# A two-helix minibinder on the delta subunit of ATP synthase

Target, ATP synthase subunit delta from Lentisphaera: MLTSKAAKRYAKAFFSLAQDKGKLDEVRADFNALAELAAQSEELTTFLSSPLVAQDKRLELLKSLFEGKIGATAMSFVTFLNQKDRTPVLAEVCEYFEVFCNEAANVQLVTITSAQELSETQVKAIEVKLEAKLNKTIKASTELDASLLGGFKIAIGDQVIDHSITAQLNSLKQSIVNA

Binder, the starting minibinder of 94 residues: MLSPSNRRYRRRKRYLQRKADYLVEIILKLIKQMRAAEREIERTGSEAAKARYAYLARKNLEAILEFLRLARQHEAVVRAMRANGISAGDDDDD

In silico complex, binder last:
């Protein structure tokens, strides 16, 4: 909780600075890559958080890994976190940065889960309906779940809209029972 | 003053720190050499550079795995010190 609050504050400051420099898209891409690498690498996470790694050696590691691979603005933010001994929260900072980018763009992230791959046209139709309903720009990602009989589910934050055939059959069963 | 077991914890912690410092230097050196081999591969496509990269990557993995072992041992020592009311801060408390 305290760590999450600190990460949010750094992310907000970095967001503001990147916006002022016109570098939001570049930093966003770099931070998403860093978060993904941290999620998949115990080695990186341990080096970022271990007290065995001196601050100056941790900076050398970060430069050796990322200099020339991420932009100078993102590198300066990572360097600043290192200076403050906050590298253990780097992944969280990157995640909050993405949230602030989406909020500024009035974008709602949704996940559409279906039994069979949805066409681009089907996904777009769902996005258009959601955009009209939520008054936000929708960015949909898709997932497959073969256990669905048919239809789809839409996850918006922690809420789910269930248009699966299983849900429709259960609704029909309930209508027959109540009649 | 520290009890004999408290001094053993602090001595173990310092030993792990010295081992980790050496290993971190090795890892950083190997990463720099791997980056140099990477650039040579990009520039020339040399099979010798690819083989050198693979060798360095294997040695670096070995060093990283050993570092992870040391980090876990260090965490265990710090955890034990905390459970016994011993400060995990400065190394030399005489």

## The site

The delta subunit belongs to the stalk that holds the two halves of ATP synthase together. The target surface here combines a helix carrying Glu43, Leu44, Thr46 and Phe47, a loop with Ser50, Leu52 and Val53, a second helix with Lys57, Glu60, Leu61, Ser64 and Leu65, and a loop with Glu67, Gly68 and Lys69. It is greasy in the middle and charged at the edges.

The binder lays two helices across it. On helix 1, Ala20 meets target Leu52, Ile27 meets Phe47, Leu28 and Ile31 line the second target helix, and Glu25 and Glu38 form salt bridges with Lys57 and Lys69. On helix 2, Ile64, Phe67 and Leu68 cover the Glu43 to Phe47 stretch, and Phe67 also reaches Leu52 and Val53.

Structures and binding verdicts alike are computed, each verdict being a forecast from a modelled interface, and nothing here is measured.

## Phe47, Leu52 and the Glu60 edge

The first mutant carries alanine 20 to isoleucine, isoleucine 64 to valine and phenylalanine 67 to leucine. In the starting design, Ala20 rests on target Leu52, Ile64 on Glu43 and Phe47, and Phe67 on Phe47, Leu52 and Val53. The combination is predicted to be strongly damaging, so the starting design remains the working design. The model gives no reliable placement for the mutant, so its contacts cannot be read. Losing the aromatic ring at 67 may contribute, but the substitutions are not separated.

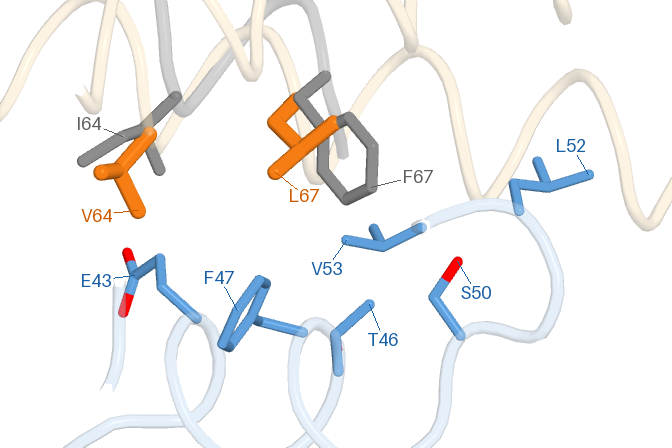
Phenylalanine 67 to leucine and isoleucine 64 to valine near target Glu43, Phe47, Leu52 and Val53, with old side chains gray, new ones orange and target residues blue. The close-ups each come from a single predicted structure, whose polar contacts are dashed; the text goes by what most predictions agree on, which may be fewer bonds.

The next mutant changes arginine 35 to aspartate, glutamate 38 to aspartate and leucine 68 to tyrosine. Arg35 hydrogen-bonds to the backbone of target Ser64 and Glu67 and lies along Lys69, despite the like charge. Glu38 pairs with Lys69, and Leu68 covers Glu43 and Thr46. This is a far poorer predicted binder, and the working design is unchanged. Again the modelled pose is too uncertain to read. One plausible factor is the negative charge now placed at 35, close to target Glu67.

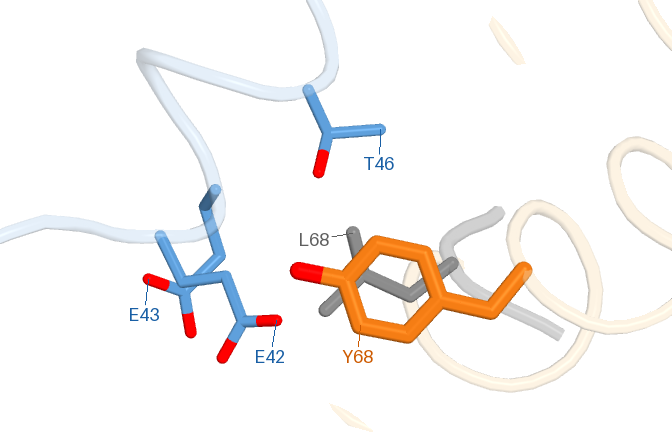
Leucine 68 to tyrosine, beside target Glu42, Glu43 and Thr46.

Now lysine 32 becomes arginine and phenylalanine 67 becomes glutamine. Lys32 sits on helix 1 with only a marginal approach to target Glu60, while Phe67 covers Phe47, Leu52 and Val53. The pair is predicted to strengthen binding by a large margin and becomes the working design. Arg32 now forms a salt bridge with Glu60 and a hydrogen bond to Ser64; Gln67 keeps only Phe47. The added polar pairing at 32 probably helps, though the share due to each substitution is unknown.

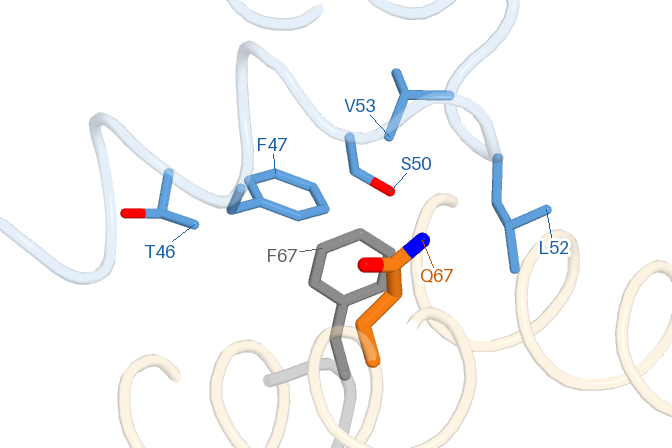
Phenylalanine 67 to glutamine, with target Phe47, Leu52 and Val53 among the residues drawn.

With Arg32 and Gln67 in place, a mutant takes leucine 28 to valine and leucine 68 to tyrosine. Leu28 packs against target Glu60 and Leu61; Leu68 now covers Thr46 and Phe47. The prediction is strongly deleterious, and the working design stands. No dependable pose emerges. Valine is shorter than leucine and may fill less of the space by Leu61, while tyrosine is bulkier at 68; either could matter.

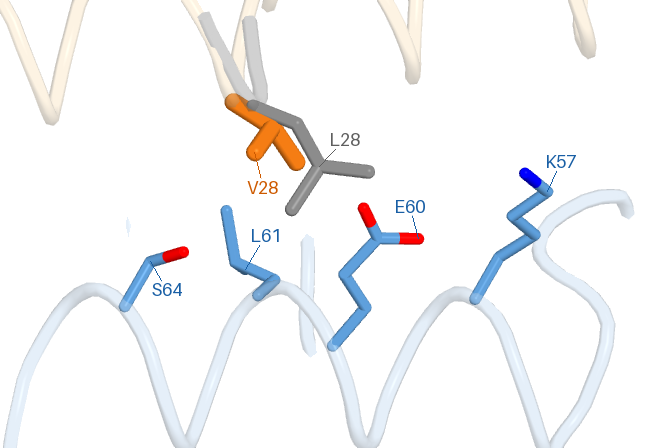
Leucine 28 to valine, facing target Lys57, Glu60, Leu61 and Ser64.

## The Glu67 to Lys69 loop and the Glu43 helix

Here aspartate 21 becomes alanine, arginine 35 tyrosine and leucine 68 lysine. Asp21 has little to do with the target beyond grazing Leu52. Arg35 holds the Ser64 and Glu67 backbone and lies on Lys69, and Leu68 packs on Thr46 and Phe47. The mutant is predicted to weaken binding severely and is set aside. Its pose is not trustworthy enough to list contacts. Tyrosine lacks the positive charge of Arg35, a possible but unproven part of the loss.

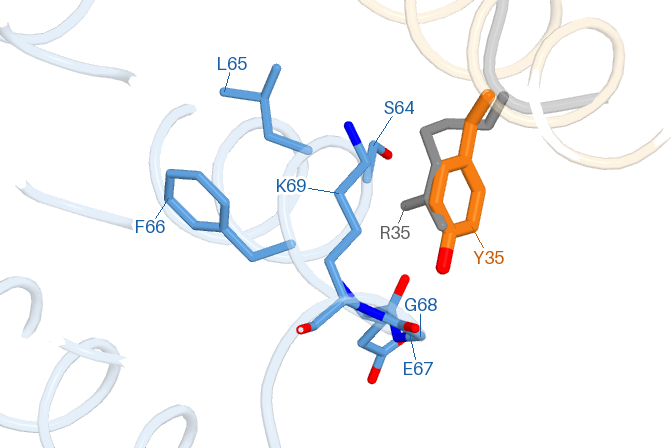
Arginine 35 to tyrosine, laid onto the earlier design's pose, near target Ser64, Glu67 and Lys69.

Another mutant pairs arginine 32 to asparagine with leucine 68 to methionine. Arg32 bridges to target Glu60 and hydrogen-bonds to Ser64; Leu68 packs on Thr46 and Phe47. It is a poorer predicted binder, and the working design keeps both residues. Asn32 retains the Ser64 hydrogen bond but not the salt bridge, while Met68 still covers Thr46 and Phe47 and adds Glu43. The likelier cause is the missing charge at 32, since asparagine is neutral.

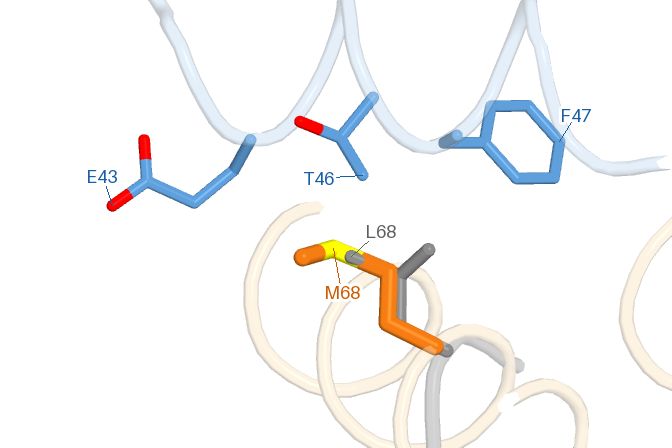
Leucine 68 to methionine, over target Glu43, Thr46 and Phe47.

Position 35 changes again, arginine to tyrosine, this time with leucine 65 to tyrosine. Arg35 has the loop contacts already described; Leu65, on helix 2, only brushes target Glu43. Predicted binding is worse, and the substitutions are not carried forward. Tyr65 gains packing and a hydrogen bond with Glu43, yet Tyr35 does little more than graze Glu67. The gain at 65 apparently does not make up for what Arg35 provided.

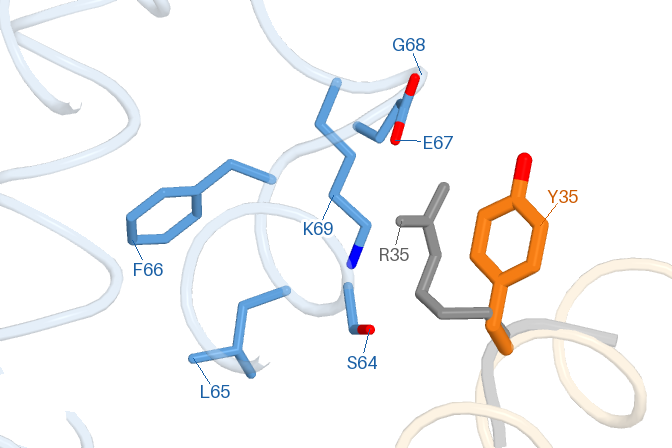
Arginine 35 to tyrosine, at the target loop with Glu67, Gly68 and Lys69.

The following mutant combines alanine 20 to phenylalanine, leucine 68 to glutamine and alanine 71 to tyrosine. Ala20 and Ala71 both rest on target Leu52, one from each helix, and Leu68 packs on Thr46 and Phe47. The set is predicted to be highly damaging, leaving the working design as it was. The model cannot place it with confidence. Two large rings replacing small alanines around Leu52 may crowd the helices, although glutamine 68 is also present.

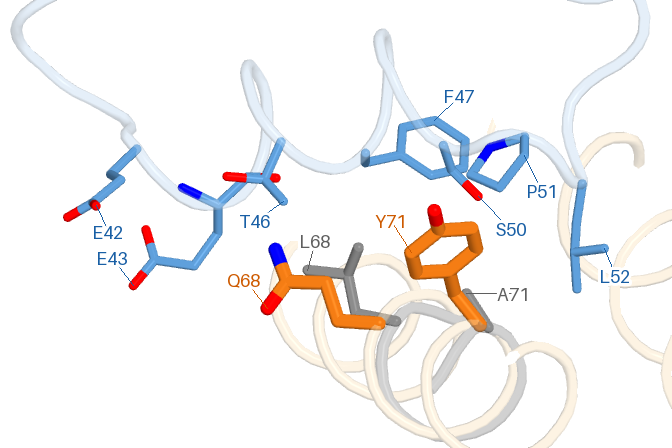
Leucine 68 to glutamine and alanine 71 to tyrosine, laid onto the earlier design's pose, near target Glu43, Phe47 and Leu52.

Next come glutamine 67 to histidine, leucine 68 to asparagine and glutamate 75 to aspartate. Gln67 packs on target Phe47, Leu68 on Thr46 and Phe47, and Glu75 has no lasting contact. The mutant is a better predicted binder and becomes the working design. His67 stays on Phe47. Asn68 keeps both of its neighbours and adds a hydrogen bond to the Glu43 backbone, a polar contact leucine cannot make. That may help, but the three changes arrive together.

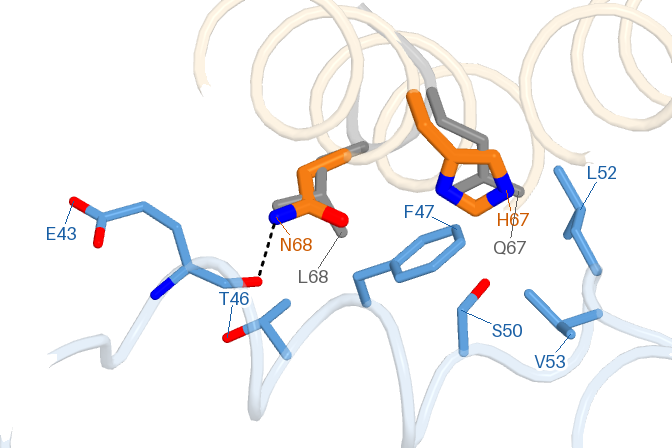
Leucine 68 to asparagine and glutamine 67 to histidine, around target Glu43, Thr46 and Phe47.

## Leu52, Phe47 and the charged loop

From this new working design, one mutant takes asparagine 6 to proline and alanine 20 to leucine. Asn6 is away from the target; Ala20 packs on Leu52. The pair is predicted to be tolerated, with binding about the same, and it is not adopted. Leu20 stays on Leu52, and nearby Val24 also reaches Val53. A larger nonpolar side chain seems acceptable here, without a clear benefit.

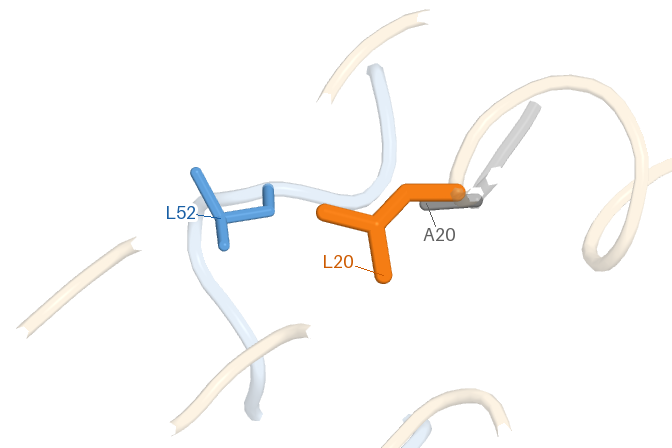
Alanine 20 to leucine, against target Leu52.

Isoleucine 27 to tryptophan is then joined with arginine 35 to methionine. Ile27 packs on target Phe47, and Arg35 anchors the loop at Ser64, Glu67 and Lys69. The mutant is predicted to be deleterious, and the working design holds. Trp27 spreads over Phe47, Leu61 and Leu65, but Met35 keeps only Lys69, and Arg32 loses both Glu60 and Ser64. Lost polar contacts probably outweigh the added aromatic surface.

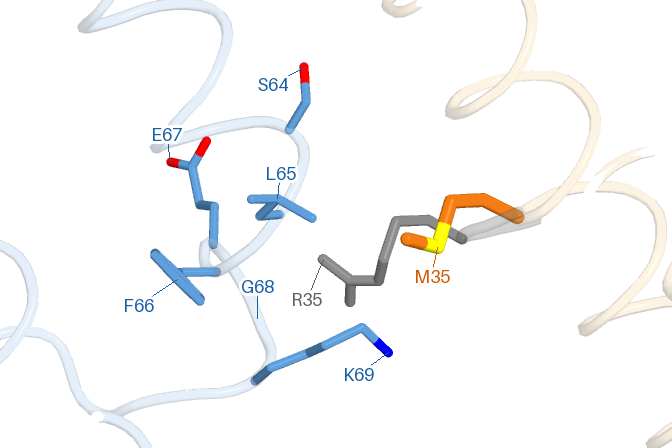
Arginine 35 to methionine, beside target Ser64, Glu67 and Lys69.

On helix 2, alanine 71 becomes lysine and histidine 74 becomes arginine. Ala71 lightly touches target Ser50 and Leu52, and His74 packs on Leu52. Predicted binding falls sharply, and neither substitution is kept. Lys71 packs on Ser50 and Pro51, and Arg74 on Pro51 and Leu52, so local contact actually grows. Elsewhere Arg32 and Arg35 lose hydrogen bonds to Ser64, but these changes do not fully explain so large a drop.

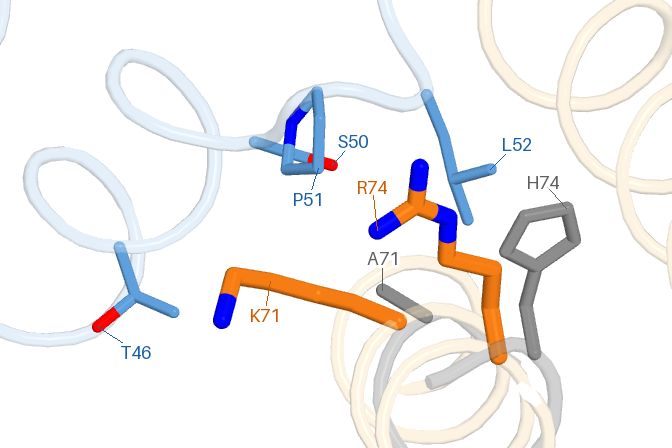
Alanine 71 to lysine and histidine 74 to arginine, near target Ser50, Pro51 and Leu52.

A further mutant holds glutamate 25 to glutamine, isoleucine 64 to tyrosine and histidine 67 to tyrosine. Glu25 forms a salt bridge with target Lys57, Ile64 packs on Glu43, Leu44 and Phe47, and His67 packs on Phe47. It is a much poorer predicted binder, so the working design remains. The pose is unsettled. Glutamine is neutral and cannot keep the salt bridge to Lys57, which may account for some of the loss.

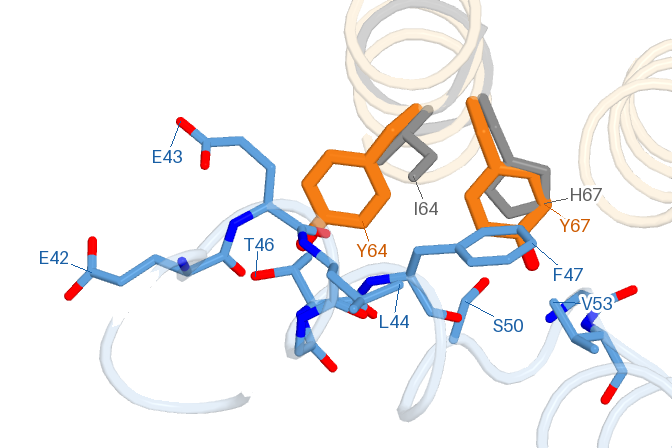
Histidine 67 to tyrosine and isoleucine 64 to tyrosine, laid onto the earlier design's pose, near target Glu43, Leu44 and Phe47.

## Both helices, from Glu43 to Lys69

Asparagine 68 to threonine is tested with leucine 70 to valine. Asn68 hydrogen-bonds to the Glu43 backbone and packs on Thr46 and Phe47; Leu70 barely meets Leu52. The prediction is neutral, and the working design is retained. Thr68 only skims Thr46, and Val70 makes no lasting contact. The contacts do not show what compensates, but Asn68 looks helpful rather than indispensable.

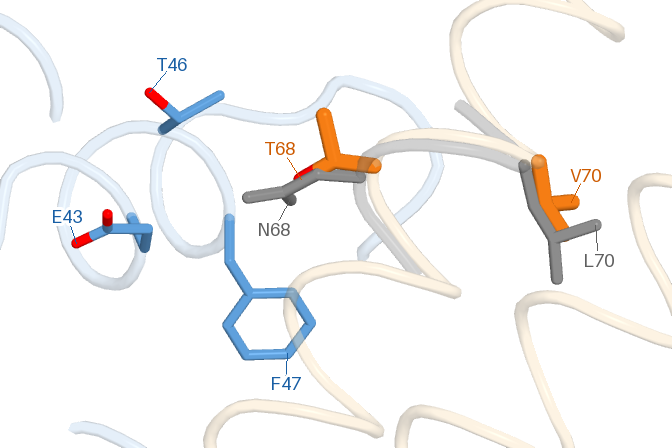
Asparagine 68 to threonine and leucine 70 to valine, near target Glu43, Thr46 and Phe47.

The next set is glutamine 17 to methionine, leucine 61 to methionine and asparagine 68 to leucine. Gln17 hydrogen-bonds to the Leu52 backbone, Leu61 packs on Glu43, and Asn68 has the contacts just given. Predicted binding is essentially unchanged, and the set is not taken up. Met17 loses its hydrogen bond, Met61 stays on Glu43, and Leu68 packs on Glu43, Thr46 and Phe47. His67 gains a hydrogen bond to Ser50 and packing on Leu52, which may offset the losses.

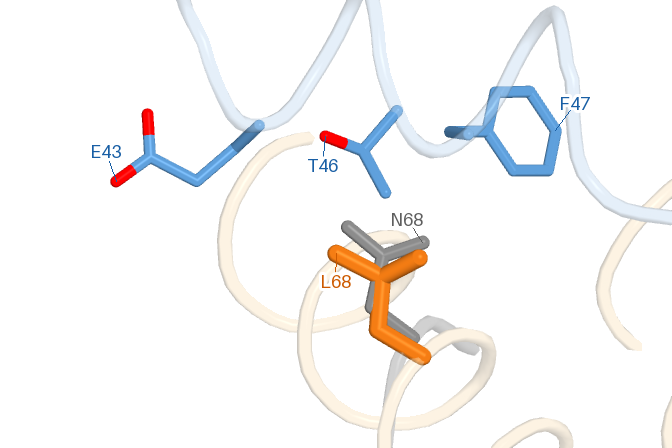
Asparagine 68 to leucine, over target Glu43, Thr46 and Phe47.

Alanine 20 to isoleucine now accompanies arginine 35 to isoleucine. Ala20 rests on Leu52, while Arg35 holds the Ser64 and Glu67 backbone and lies on Lys69. The mutant is predicted to weaken binding, and the working design is unaffected. Ile20 remains on Leu52, but Ile35 packs only on Ser64. A nonpolar side chain at 35 cannot replace arginine's hydrogen bonds, a likely reason for the decline.

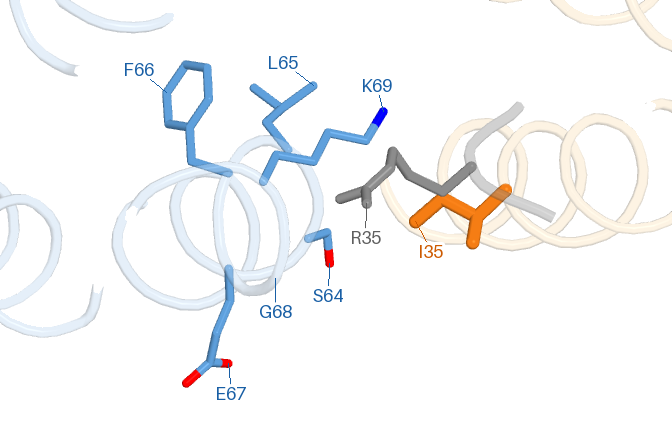
Arginine 35 to isoleucine, near target Ser64, Glu67 and Lys69.

Isoleucine 31 to alanine comes with asparagine 68 to serine. Ile31 packs on target Ser64 and Leu65, and Asn68 on Thr46 and Phe47 with its Glu43 hydrogen bond. This is a poorer predicted binder and goes no further. Ala31 only skims Leu61 and Ser64, Ser68 only skims Thr46, and Arg32 and Arg35 lose hydrogen bonds to Ser64. The smaller side chain at 31 probably leaves the middle of helix 1 less well packed.

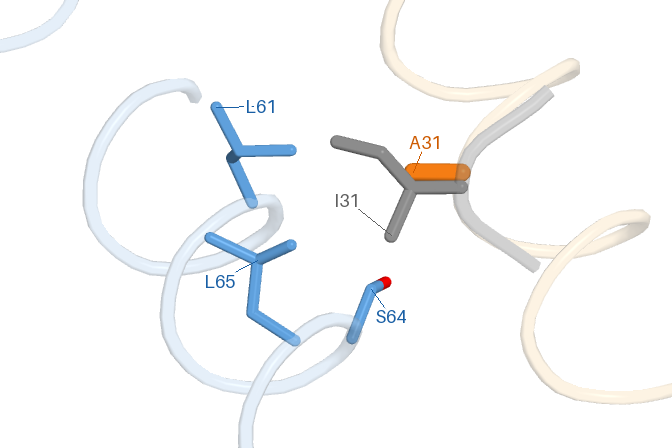
Isoleucine 31 to alanine, facing target Leu61, Ser64 and Leu65.

Another mutant brings arginine 35 to leucine, glutamate 38 to aspartate and alanine 71 to phenylalanine. Arg35 and Glu38 both engage the Lys69 loop, Glu38 through a salt bridge, and Ala71 lightly touches Ser50 and Leu52. The combination is predicted to be damaging, and the working design is kept. Leu35 has no steady partner, and the shorter Asp38 barely reaches Lys69. Phe71 packs on Thr46, Ser50, Pro51 and Leu52, which evidently does not compensate for the weakened charged edge.

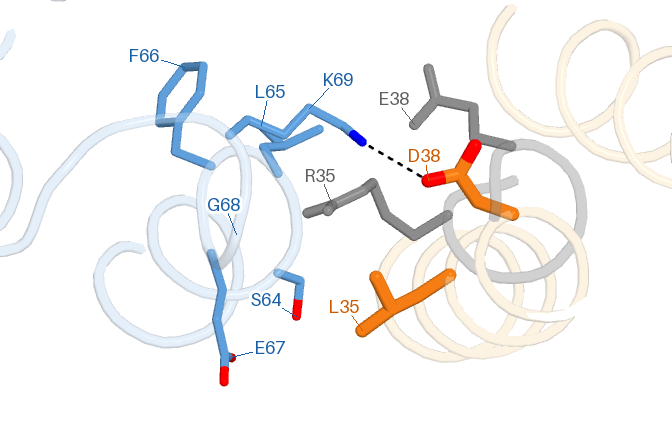
Arginine 35 to leucine and glutamate 38 to aspartate, near target Ser64, Glu67 and Lys69.

## The resulting design and what the target wants

The best predicted design is the one with Arg32, His67, Asn68 and Asp75, and it is expected to bind far better than the start.

Best design: MLSPSNRRYRRRKRYLQRKADYLVEIILKLIRQMRAAEREIERTGSEAAKARYAYLARKNLEAILEHNRLARQHDAVVRAMRANGISAGDDDDD

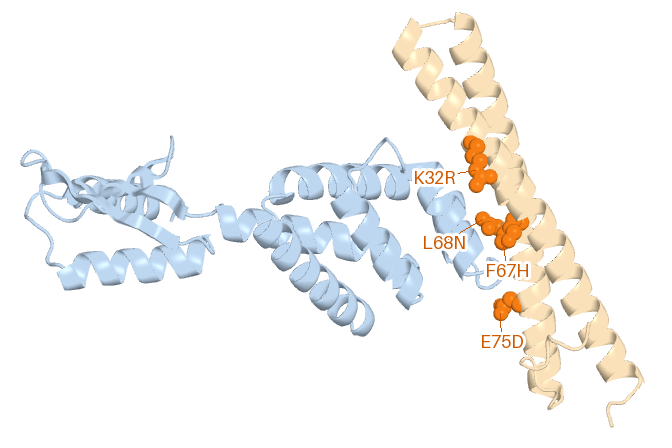
The whole final complex, with the target pale blue, the binder pale orange and the side chains that differ from the start as orange spheres.

The predictions favor a binder that pairs a greasy centre with well-placed charges at the rim. On helix 1, Ile27, Leu28 and Ile31 supply nonpolar packing against Phe47, Leu61 and Leu65, and mutants that alter them all fare worse, though never in isolation. Position 20, over Leu52, is best kept small or given leucine; isoleucine and phenylalanine appear only in weaker mutants.

Charge matters around that core. Arginine at 32 suits Glu60 and Ser64. Arginine at 35 is the most consistent preference: aspartate, tyrosine, methionine, isoleucine and leucine all appear in poorer predicted binders, always with a companion change. Glutamates at 25 and 38 match Lys57 and Lys69, and are worth keeping.

On helix 2, position 67 favors glutamine or, in the best design, histidine over Phe47; leucine and tyrosine occur only in much weaker combinations. Position 68 is more forgiving. Asparagine is in the best design, and threonine and leucine appear in near-equal ones, while tyrosine, lysine and glutamine occur only in sharply weaker sets. Near Leu52, alanine 71 and histidine 74 are safer left alone, since larger side chains at 71 add contact without predicted benefit.

The broad lesson is that new contact area does not make up for lost polar anchors. Because most substitutions were tested together, these preferences are guides for the next design, not settled rules.